Client: My target is a DUF3301 domain-containing protein from Gammaproteobacteria: MTLGTLFWLFVSGFVIWYWWRAKAIQDFVRTAAKAYCKKMDVMLLDDAVYLRGIWVKRDPQGQWRVWRRFLFDFTSTGEERYVGQVIMLGQRIEHMELQPHRFSDHP

My starting design is a 90-residue minibinder: PPNPSAAAEAARTKMTLMIFLTIAIILLKLLKKQLKELKAELKDVEANDGGSKKGKKRIKKLKADIKMTKIEIKVAKPLIPFIKILINNQ

Predicted starting complex, target first:
């Protein structure tokens, strides 16, 4: 096995592992968004969240931290789609919010 | 205190990334060594056997190998700091 072959196998393994980690984060956020929608008496549409932004900021300790912004669609009335967002700092959810929307007569 | 299960998962991810980093550093060193050896062999064949049909065939293969090794080094170099950033964000 040549050195070049070993190198490309290594790169492939890293890419697959990284994709797996990214999918795990997305599934975590989806579950949290679904729970948040239930708490707020709205329905998460398509059972999905979408990564729409990523950036880096220094935290109060001086460390570079990765921020992620996820969006999701929800409905309160069943007739219109609204957008919510999840802001994630590193490994934890920092903030979730819903776009202003009409309230359902459902409790 | 943080959730022990979450802390264990973060530690495993960081360890995995450190293993990837170590292997990437070793591979870059080996690729640079290979590039040096290929260039030396190319120079030797060009000086001693460059006029023969067999020598010209070997030179063509060496030049292709050098080109590929250079590409691999170009990919490996930015990978290392990328992994370091990921480690620092666990």
């Amino acid at each position: 096995m040549t050195l070049g072959t070993l190198f490309w196998l290594f790169v492939s393994g890293f890419v697959i592992w990284y994709w797996w980690r990214a999918k795990a984060i997305q599934d975590f956020v989806r579950t949290a968004a679904k729970a948040y929608c239930k708490k707020m008496d709205v329905m998460l549409l398509d059972d999905a969240v979408y990564l729409r932004g990523i950036w880096v900021k220094r935290d109060p300790q001086g460390q570079w931290r990765v921020w992620r912004r996820f969006l999701f669609d929800f409905t309160s009335t069943g007739e219109e789609r609204y957008v919510g967002q999840v802001i994630m700092l590193g490994q934890r959810i920092e903030h979730m919010e819903l776009q202003p929307h009409r309230f359902s007569d459902h409790p | 205190p943080p959730n022990p299960s979450a802390a264990a998962e973060a530690a495993r991810t960081k360890m995995t990334l450190m293993i990837f980093l170590t292997i990437a550093i070793i591979l870059l060193k080996l690729l640079k060594k290979q590039l040096k050896e290929l260039k030396a062999e190319l120079k030797d064949v060009e000086a001693n056997d460059g006029g023969s049909k067999k020598g010209k065939k070997r030179i063509k293969k060496l030049k292709a190998d050098i080109k590929m090794t250079k590409i691999e080094i170009k990919v490996a170099k930015p990978l290392i700091p990328f992994i370091k950033i990921l480690i620092n964000n666990q």

How does it sit?

Consultant: All structures and binding changes here are computed, with no measurement to confirm them. Two binder helices lie against a greasy target helix that presents L3, F7, W8, F10, F14, W17 and Y18. Binder F20 sits centrally, touching target F10, G13, F14 and W17, while binder N89 reaches a target strand at V66. Each trial mutates the template, meaning the best design so far.

Client: The first trial is E to M at position 72, in the second helix, where E touches target F7 and W8 and hydrogen-bonds to W8. Would it be worth keeping?

Consultant: Not especially; predicted binding barely changes, so the template stands. M72 loses the hydrogen bond, keeps both rings and adds target G4. The extra nonpolar contact may offset the loss.

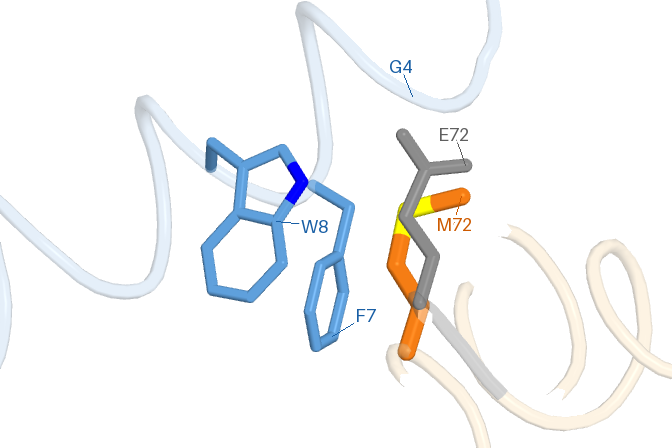
E to M at position 72 beside target G4, F7 and W8, with the old side chain gray, the new one orange and target residues blue. These views use one predicted model apiece and draw its polar contacts as dashes; the text goes by what most predictions agree on, which may be fewer bonds.

Client: Take T to L at position 13, in the first helix, with L to W at position 86, in the second. The originals touch target W17 and Y18, respectively. Might this variant bind more poorly?

Consultant: No; predicted binding is similar, and neither is kept. L13 meets target R21 instead of W17, W86 stays on Y18, and binder N89 gains target G90 and Q91. The two mutations could be neutral or could cancel.

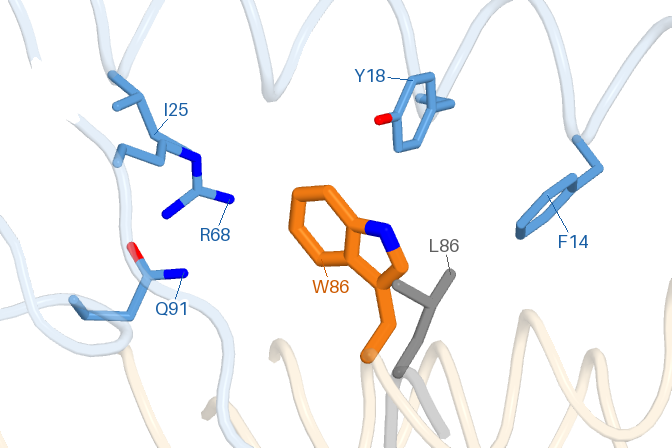
L to W at position 86, with target F14, Y18, I25, R68 and Q91.

Client: Binder I83 rests against target F14. Would I to V at position 83 bind less well than the template?

Consultant: No, about as well in the prediction, so I83 stays. Valine still reaches F14, suggesting that isoleucine's extra carbon contributes little.

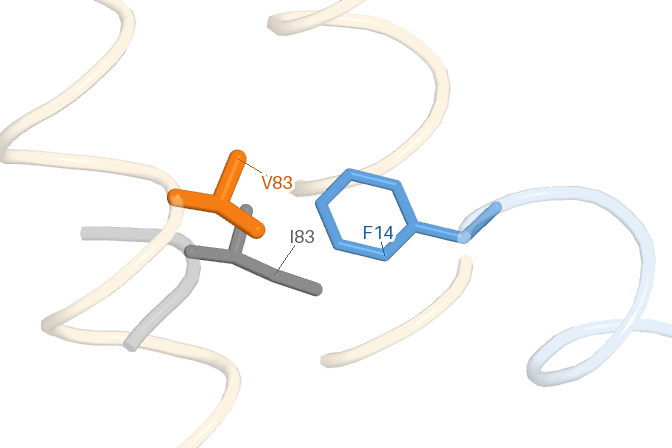
I to V at position 83, with target F14.

Client: Binder L79 also touches target F14. How does binding shift, if at all, with L to W at position 79?

Consultant: It is predicted to shift downward. W79 spreads across target F7, F10, V11 and F14, but binder L31 and E72 lose F7, and the hydrogen bond to W8 goes. The bulky ring probably displaces its neighbors.

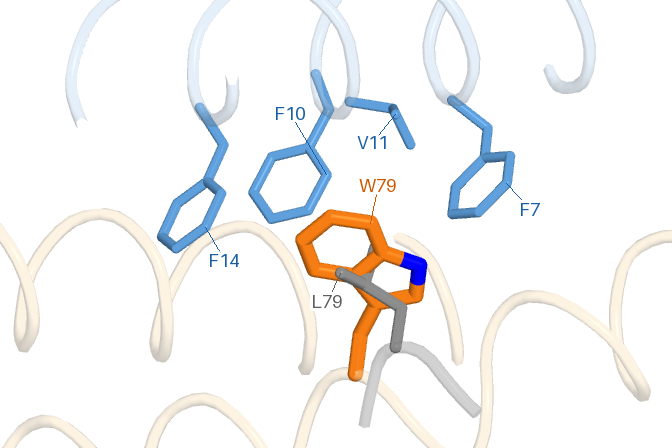
L to W at position 79, with target F7, F10, V11 and F14.

Client: Consider L to F at position 17 with E to L at position 72. Binder L17 touches target W17, and E72 has its F7 and W8 contacts. Is this a worse binder than the template?

Consultant: Yes, predicted binding is far worse, and no reliable arrangement emerges to supply contacts. Since methionine is tolerated at 72, losing the hydrogen bond seems an insufficient explanation. Either new side chain might fit badly.

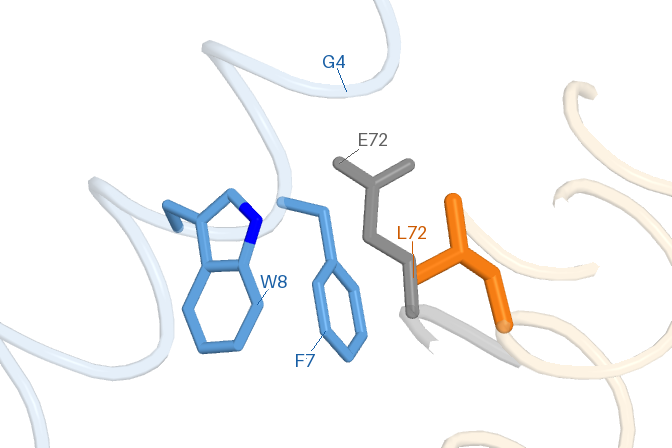
E to L at position 72, with target G4, F7 and W8.

Client: Binder I23 touches target F10, and N89 hydrogen-bonds to the backbone of target V66. Is I to M at position 23 with N to T at position 89 favorable?

Consultant: It is predicted to be neutral, and the template stays. M23 keeps F10, while T89 keeps the hydrogen bond and adds target G90. Each replacement seems able to do its predecessor's job.

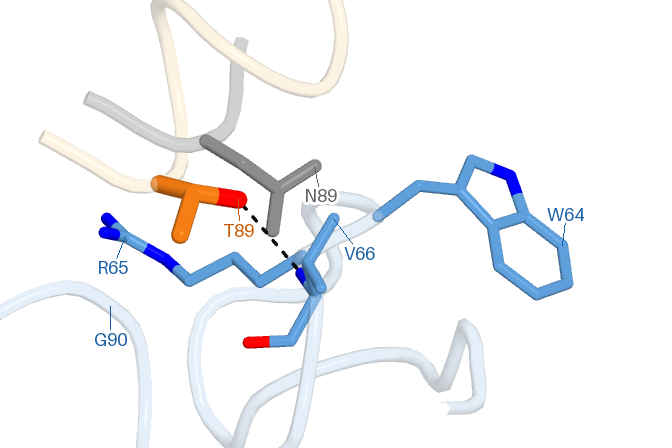
N to T at position 89, with target W64, R65, V66 and G90.

Client: Binder L31 touches target L3 and F7, and L86 touches target Y18. Would L to F at position 31 with L to M at position 86 be worth keeping?

Consultant: Yes, predicted binding improves, and this becomes the template. F31 adds target G4, and M86 stays on Y18. Binder V75 gains target W8, and N88 gains a backbone hydrogen bond to target R65. A ring might cover the glycine better, or flexible methionine might fit the tyrosine better; this trial cannot separate them.

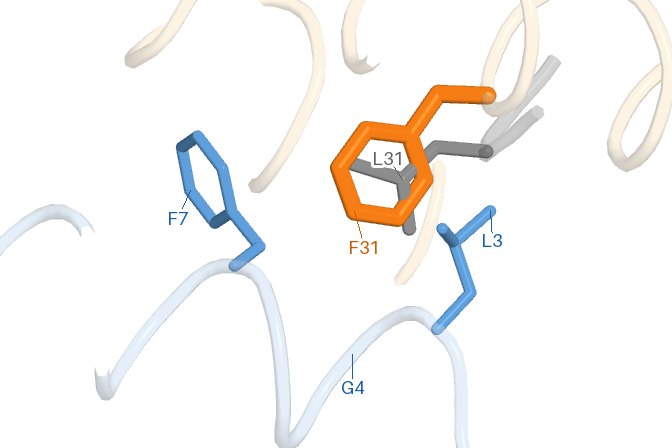
L to F at position 31, with target L3, G4 and F7.

Client: Binder N89 now touches target R65 and V66 and hydrogen-bonds to the backbone of W64 and V66. Might N to F at position 89 bind more poorly?

Consultant: Yes, poorer binding is expected. F89 touches target V56, W64, R65 and V66, but those hydrogen bonds vanish, as does a salt bridge from binder E9 to target R21. The strand's backbone probably wants a polar partner, which asparagine and threonine both supply.

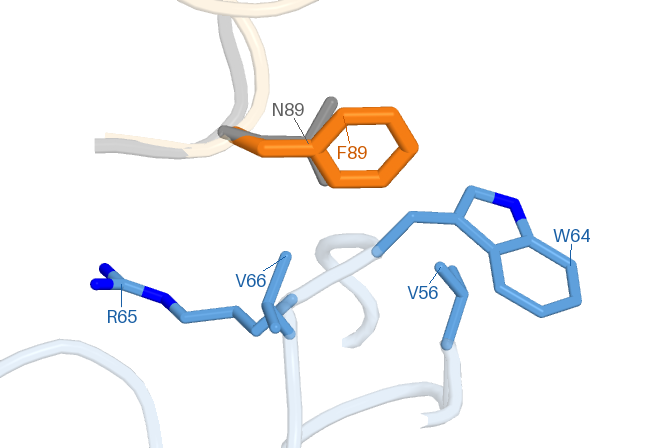
N to F at position 89, with the old binder laid onto the new pose, beside target V56, W64, R65 and V66.

Client: Binder F31 covers target L3, G4 and F7, and Q34 touches L3. Would F to V at position 31 with Q to G at position 34 bind less well?

Consultant: Yes, less well by prediction. V31 reaches only L3, G34 has no lasting contact, and binder V75 loses target W8. Shorter side chains probably leave this end uncovered, and glycine may also loosen the helix.

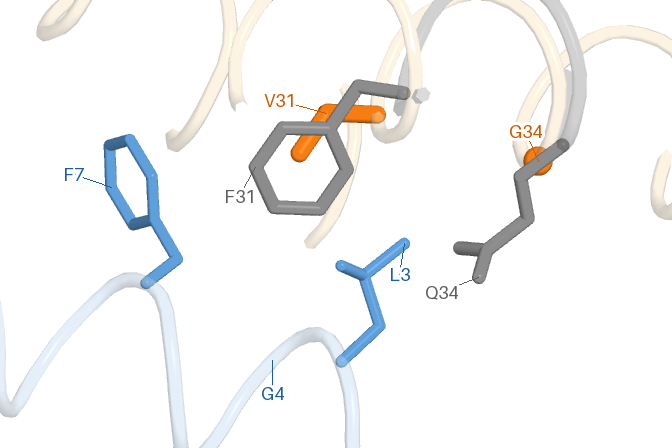
F to V at position 31 and Q to G at position 34, with target L3, G4 and F7.

Client: Binder V75 touches target F7 and W8, and M86 touches target Y18. How does binding shift with V to G at position 75 and M to F at position 86?

Consultant: It shifts sharply downward in the prediction, leaving no trustworthy structure of the complex. Glycine removes a nonpolar side chain and favors helices poorly, so it is a plausible cause, but F86 may contribute.

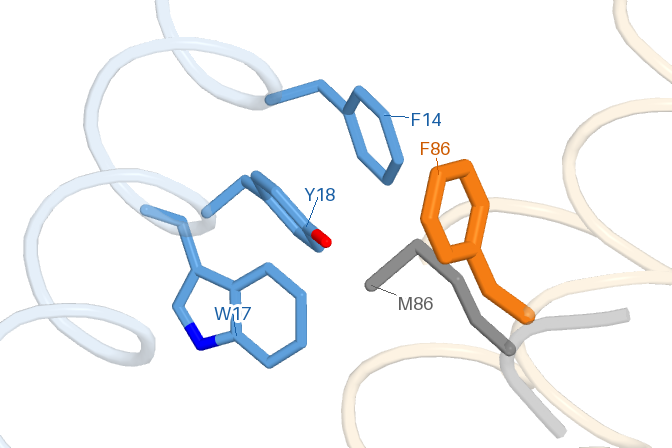
M to F at position 86, with target F14, W17 and Y18.

Client: Binder A24 sits against target F10. Is the design a worse binder after A to I at position 24?

Consultant: Yes, it is predicted to bind worse. I24 still touches F10, but binder F20, L27 and L79 lose target G13, F10 and F14, respectively. The larger, branched side chain likely wedges the helices apart.

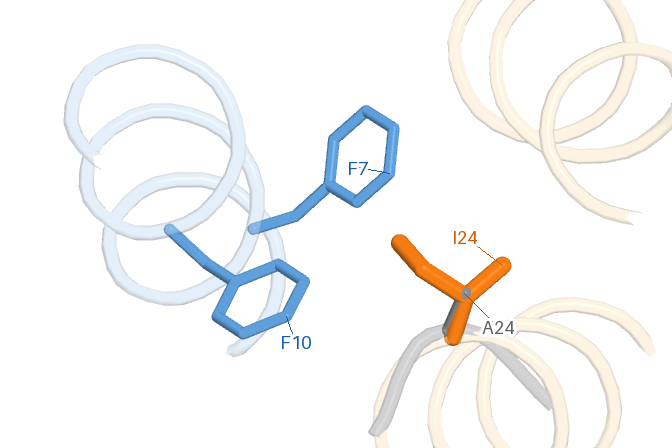
A to I at position 24, with target F7 and F10.

Client: Binder L27 lies against target F7 and F10. Is L to F at position 27 favorable?

Consultant: The prediction is neutral, so L27 stays. F27 keeps both rings and adds target L3 and L6, while binder F20 loses target G13. There seems to be room for a ring, without net benefit.

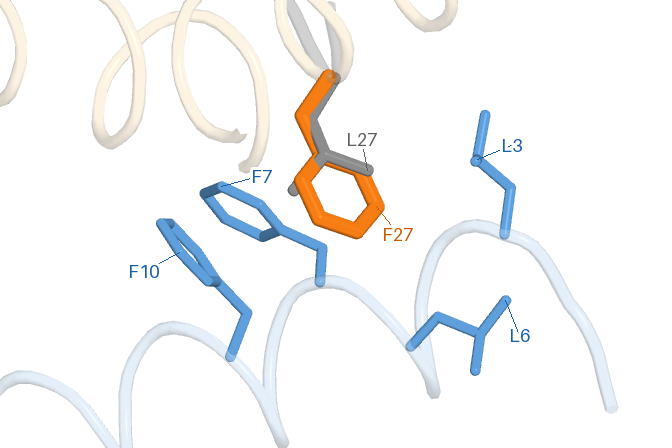
L to F at position 27, with target L3, L6, F7 and F10.

Client: In this template, binder T13 touches target W17 and R21. Would T to V at position 13 be worth keeping?

Consultant: Yes, predicted binding improves, and V13 joins F31 and M86 in the template. It keeps both partners, and binder N88 gains a hydrogen bond to target Q63. Valine replaces threonine's hydroxyl with a methyl, which probably suits the tryptophan ring and arginine's carbon chain. Shape may matter too, since the longer leucine loses W17 in its paired trial.

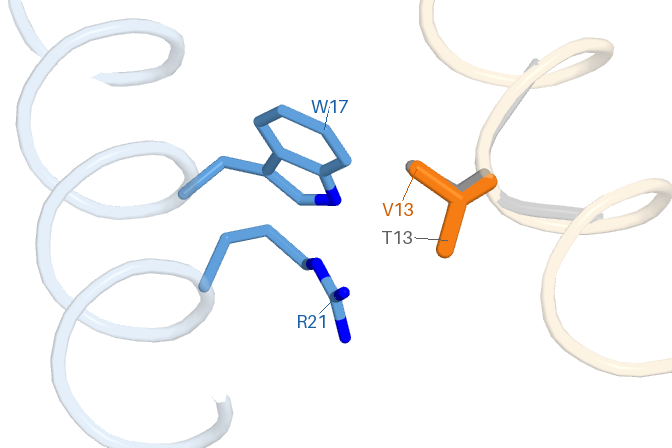
T to V at position 13, with target W17 and R21.

Client: Binder M86 touches target Y18. Might going back, M to L at position 86, bind more poorly?

Consultant: Yes, poorer binding is expected, so M86 stays. Leucine also touches Y18, so the contacts don't explain the difference. Methionine's unbranched chain and polarizable sulfur may fit the ring better.

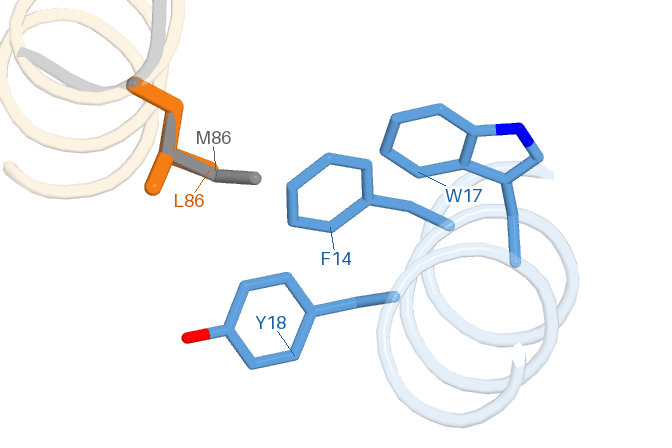
M to L at position 86, with target F14, W17 and Y18.

Client: Binder A24 touches target F10, and E72 holds target F7 and W8. Would A to R at position 24 with E to N at position 72 bind less well?

Consultant: Yes, far less well by prediction, with no dependable placement on the target. Arginine brings bulk and charge to a greasy spot where even isoleucine seems too large. The shorter N72 may also cost contact, so neither takes sole blame.

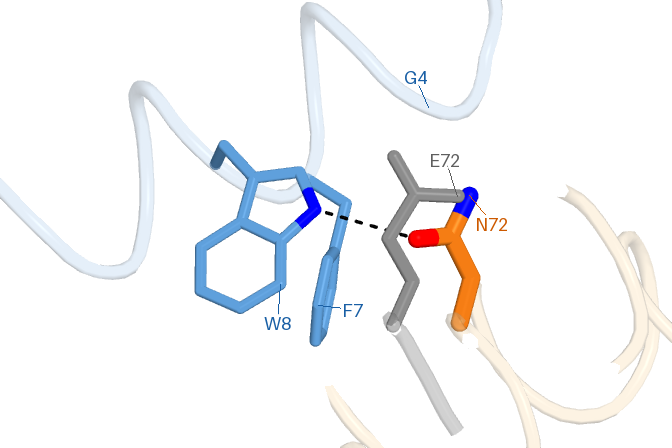
E to N at position 72, with target G4, F7 and W8.

Client: Binder P1, in the opening loop, makes no consistent target contact. How does binding shift with P to W at position 1?

Consultant: It is predicted to shift downward, so P1 stays. W1 makes no consistent contact either, and the interface offers no explanation.

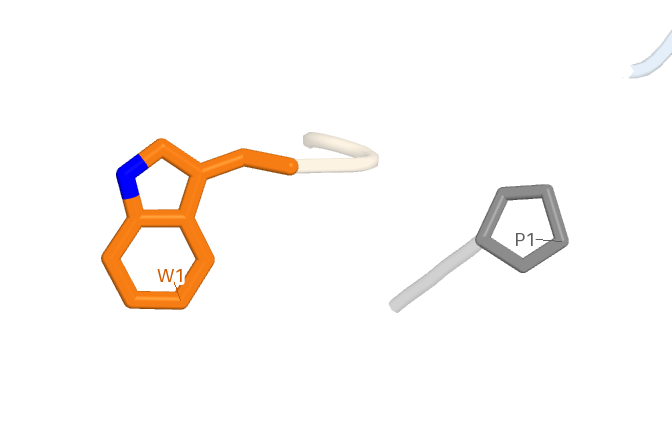
P to W at position 1, with the old binder laid onto the new pose and no target residue close enough to draw.

Client: Binder F31 touches target L3, G4 and F7. Is the design a worse binder after F to L at position 31?

Consultant: No, predicted binding is about the same, and the template keeps F31. Leucine loses G4 but retains L3 and F7. Since reverting position 86 does hurt, methionine probably supplies most of that pair's earlier gain.

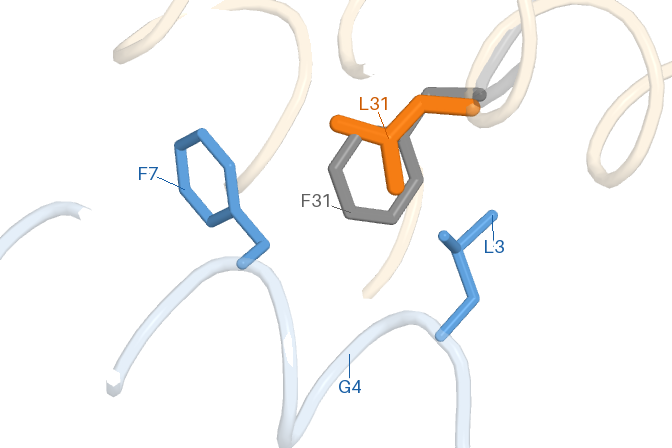
F to L at position 31, with target L3, G4 and F7.

Client: Binder I23 touches target F10, and L27 touches F7 and F10. Is I to Y at position 23 with L to M at position 27 favorable?

Consultant: No, it is predicted to be unfavorable. Y23 keeps F10 and hydrogen-bonds to the backbone of target L6, while M27 trades F10 for L3. Poorer coverage of F10 may outweigh the new bond, though neither mutation is isolated.

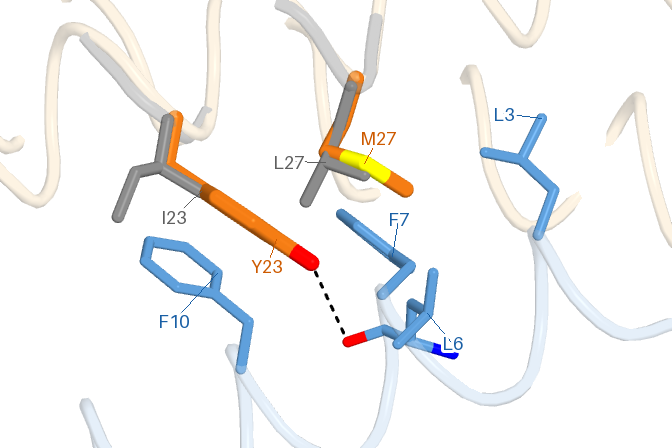
L to M at position 27 and I to Y at position 23, with target L3, L6, F7 and F10.

Client: Which design is best overall?

Consultant: The one carrying T to V at position 13, L to F at position 31 and L to M at position 86. It is predicted to bind far better than the start, with a confidently modelled interface.

Its sequence is: PPNPSAAAEAARVKMTLMIFLTIAIILLKLFKKQLKELKAELKDVEANDGGSKKGKKRIKKLKADIKMTKIEIKVAKPLIPFIKIMINNQ

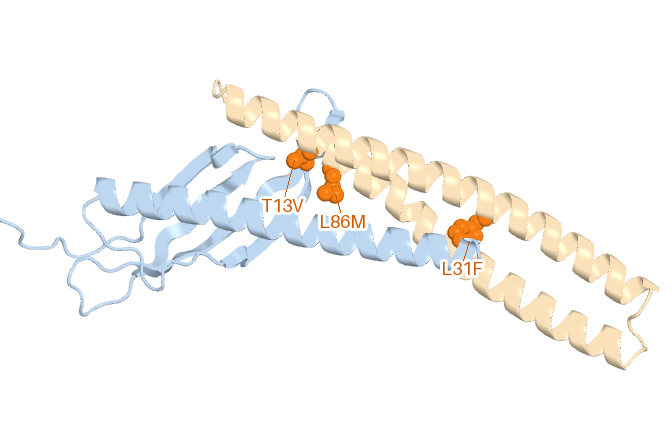
The whole final complex, with the target pale blue, the binder pale orange and side chains that differ from the start as orange spheres.

Client: What does this target want from a binder?

Consultant: The predictions favor closely fitted nonpolar side chains along its aromatic helix. Binder F20 anchors the modelled center, though no trial varies it. The clearest gains come from valine at 13, against target W17 and R21, and methionine at 86, against target Y18. Position 24 favors small alanine, and 79 favors leucine over tryptophan. Leucine or phenylalanine serves at 27 and 31, isoleucine or valine at 83, and glutamate or methionine at 72. At 89, a small polar side chain suits the target strand's backbone.

The predictions discourage extra bulk at 24 and 79 and a ring at 89. Glycine at helical contacts and charge at 24 also look risky, though both appear only in paired mutations. Above all, they favor side chains that fit without costing their neighbors contact with the target.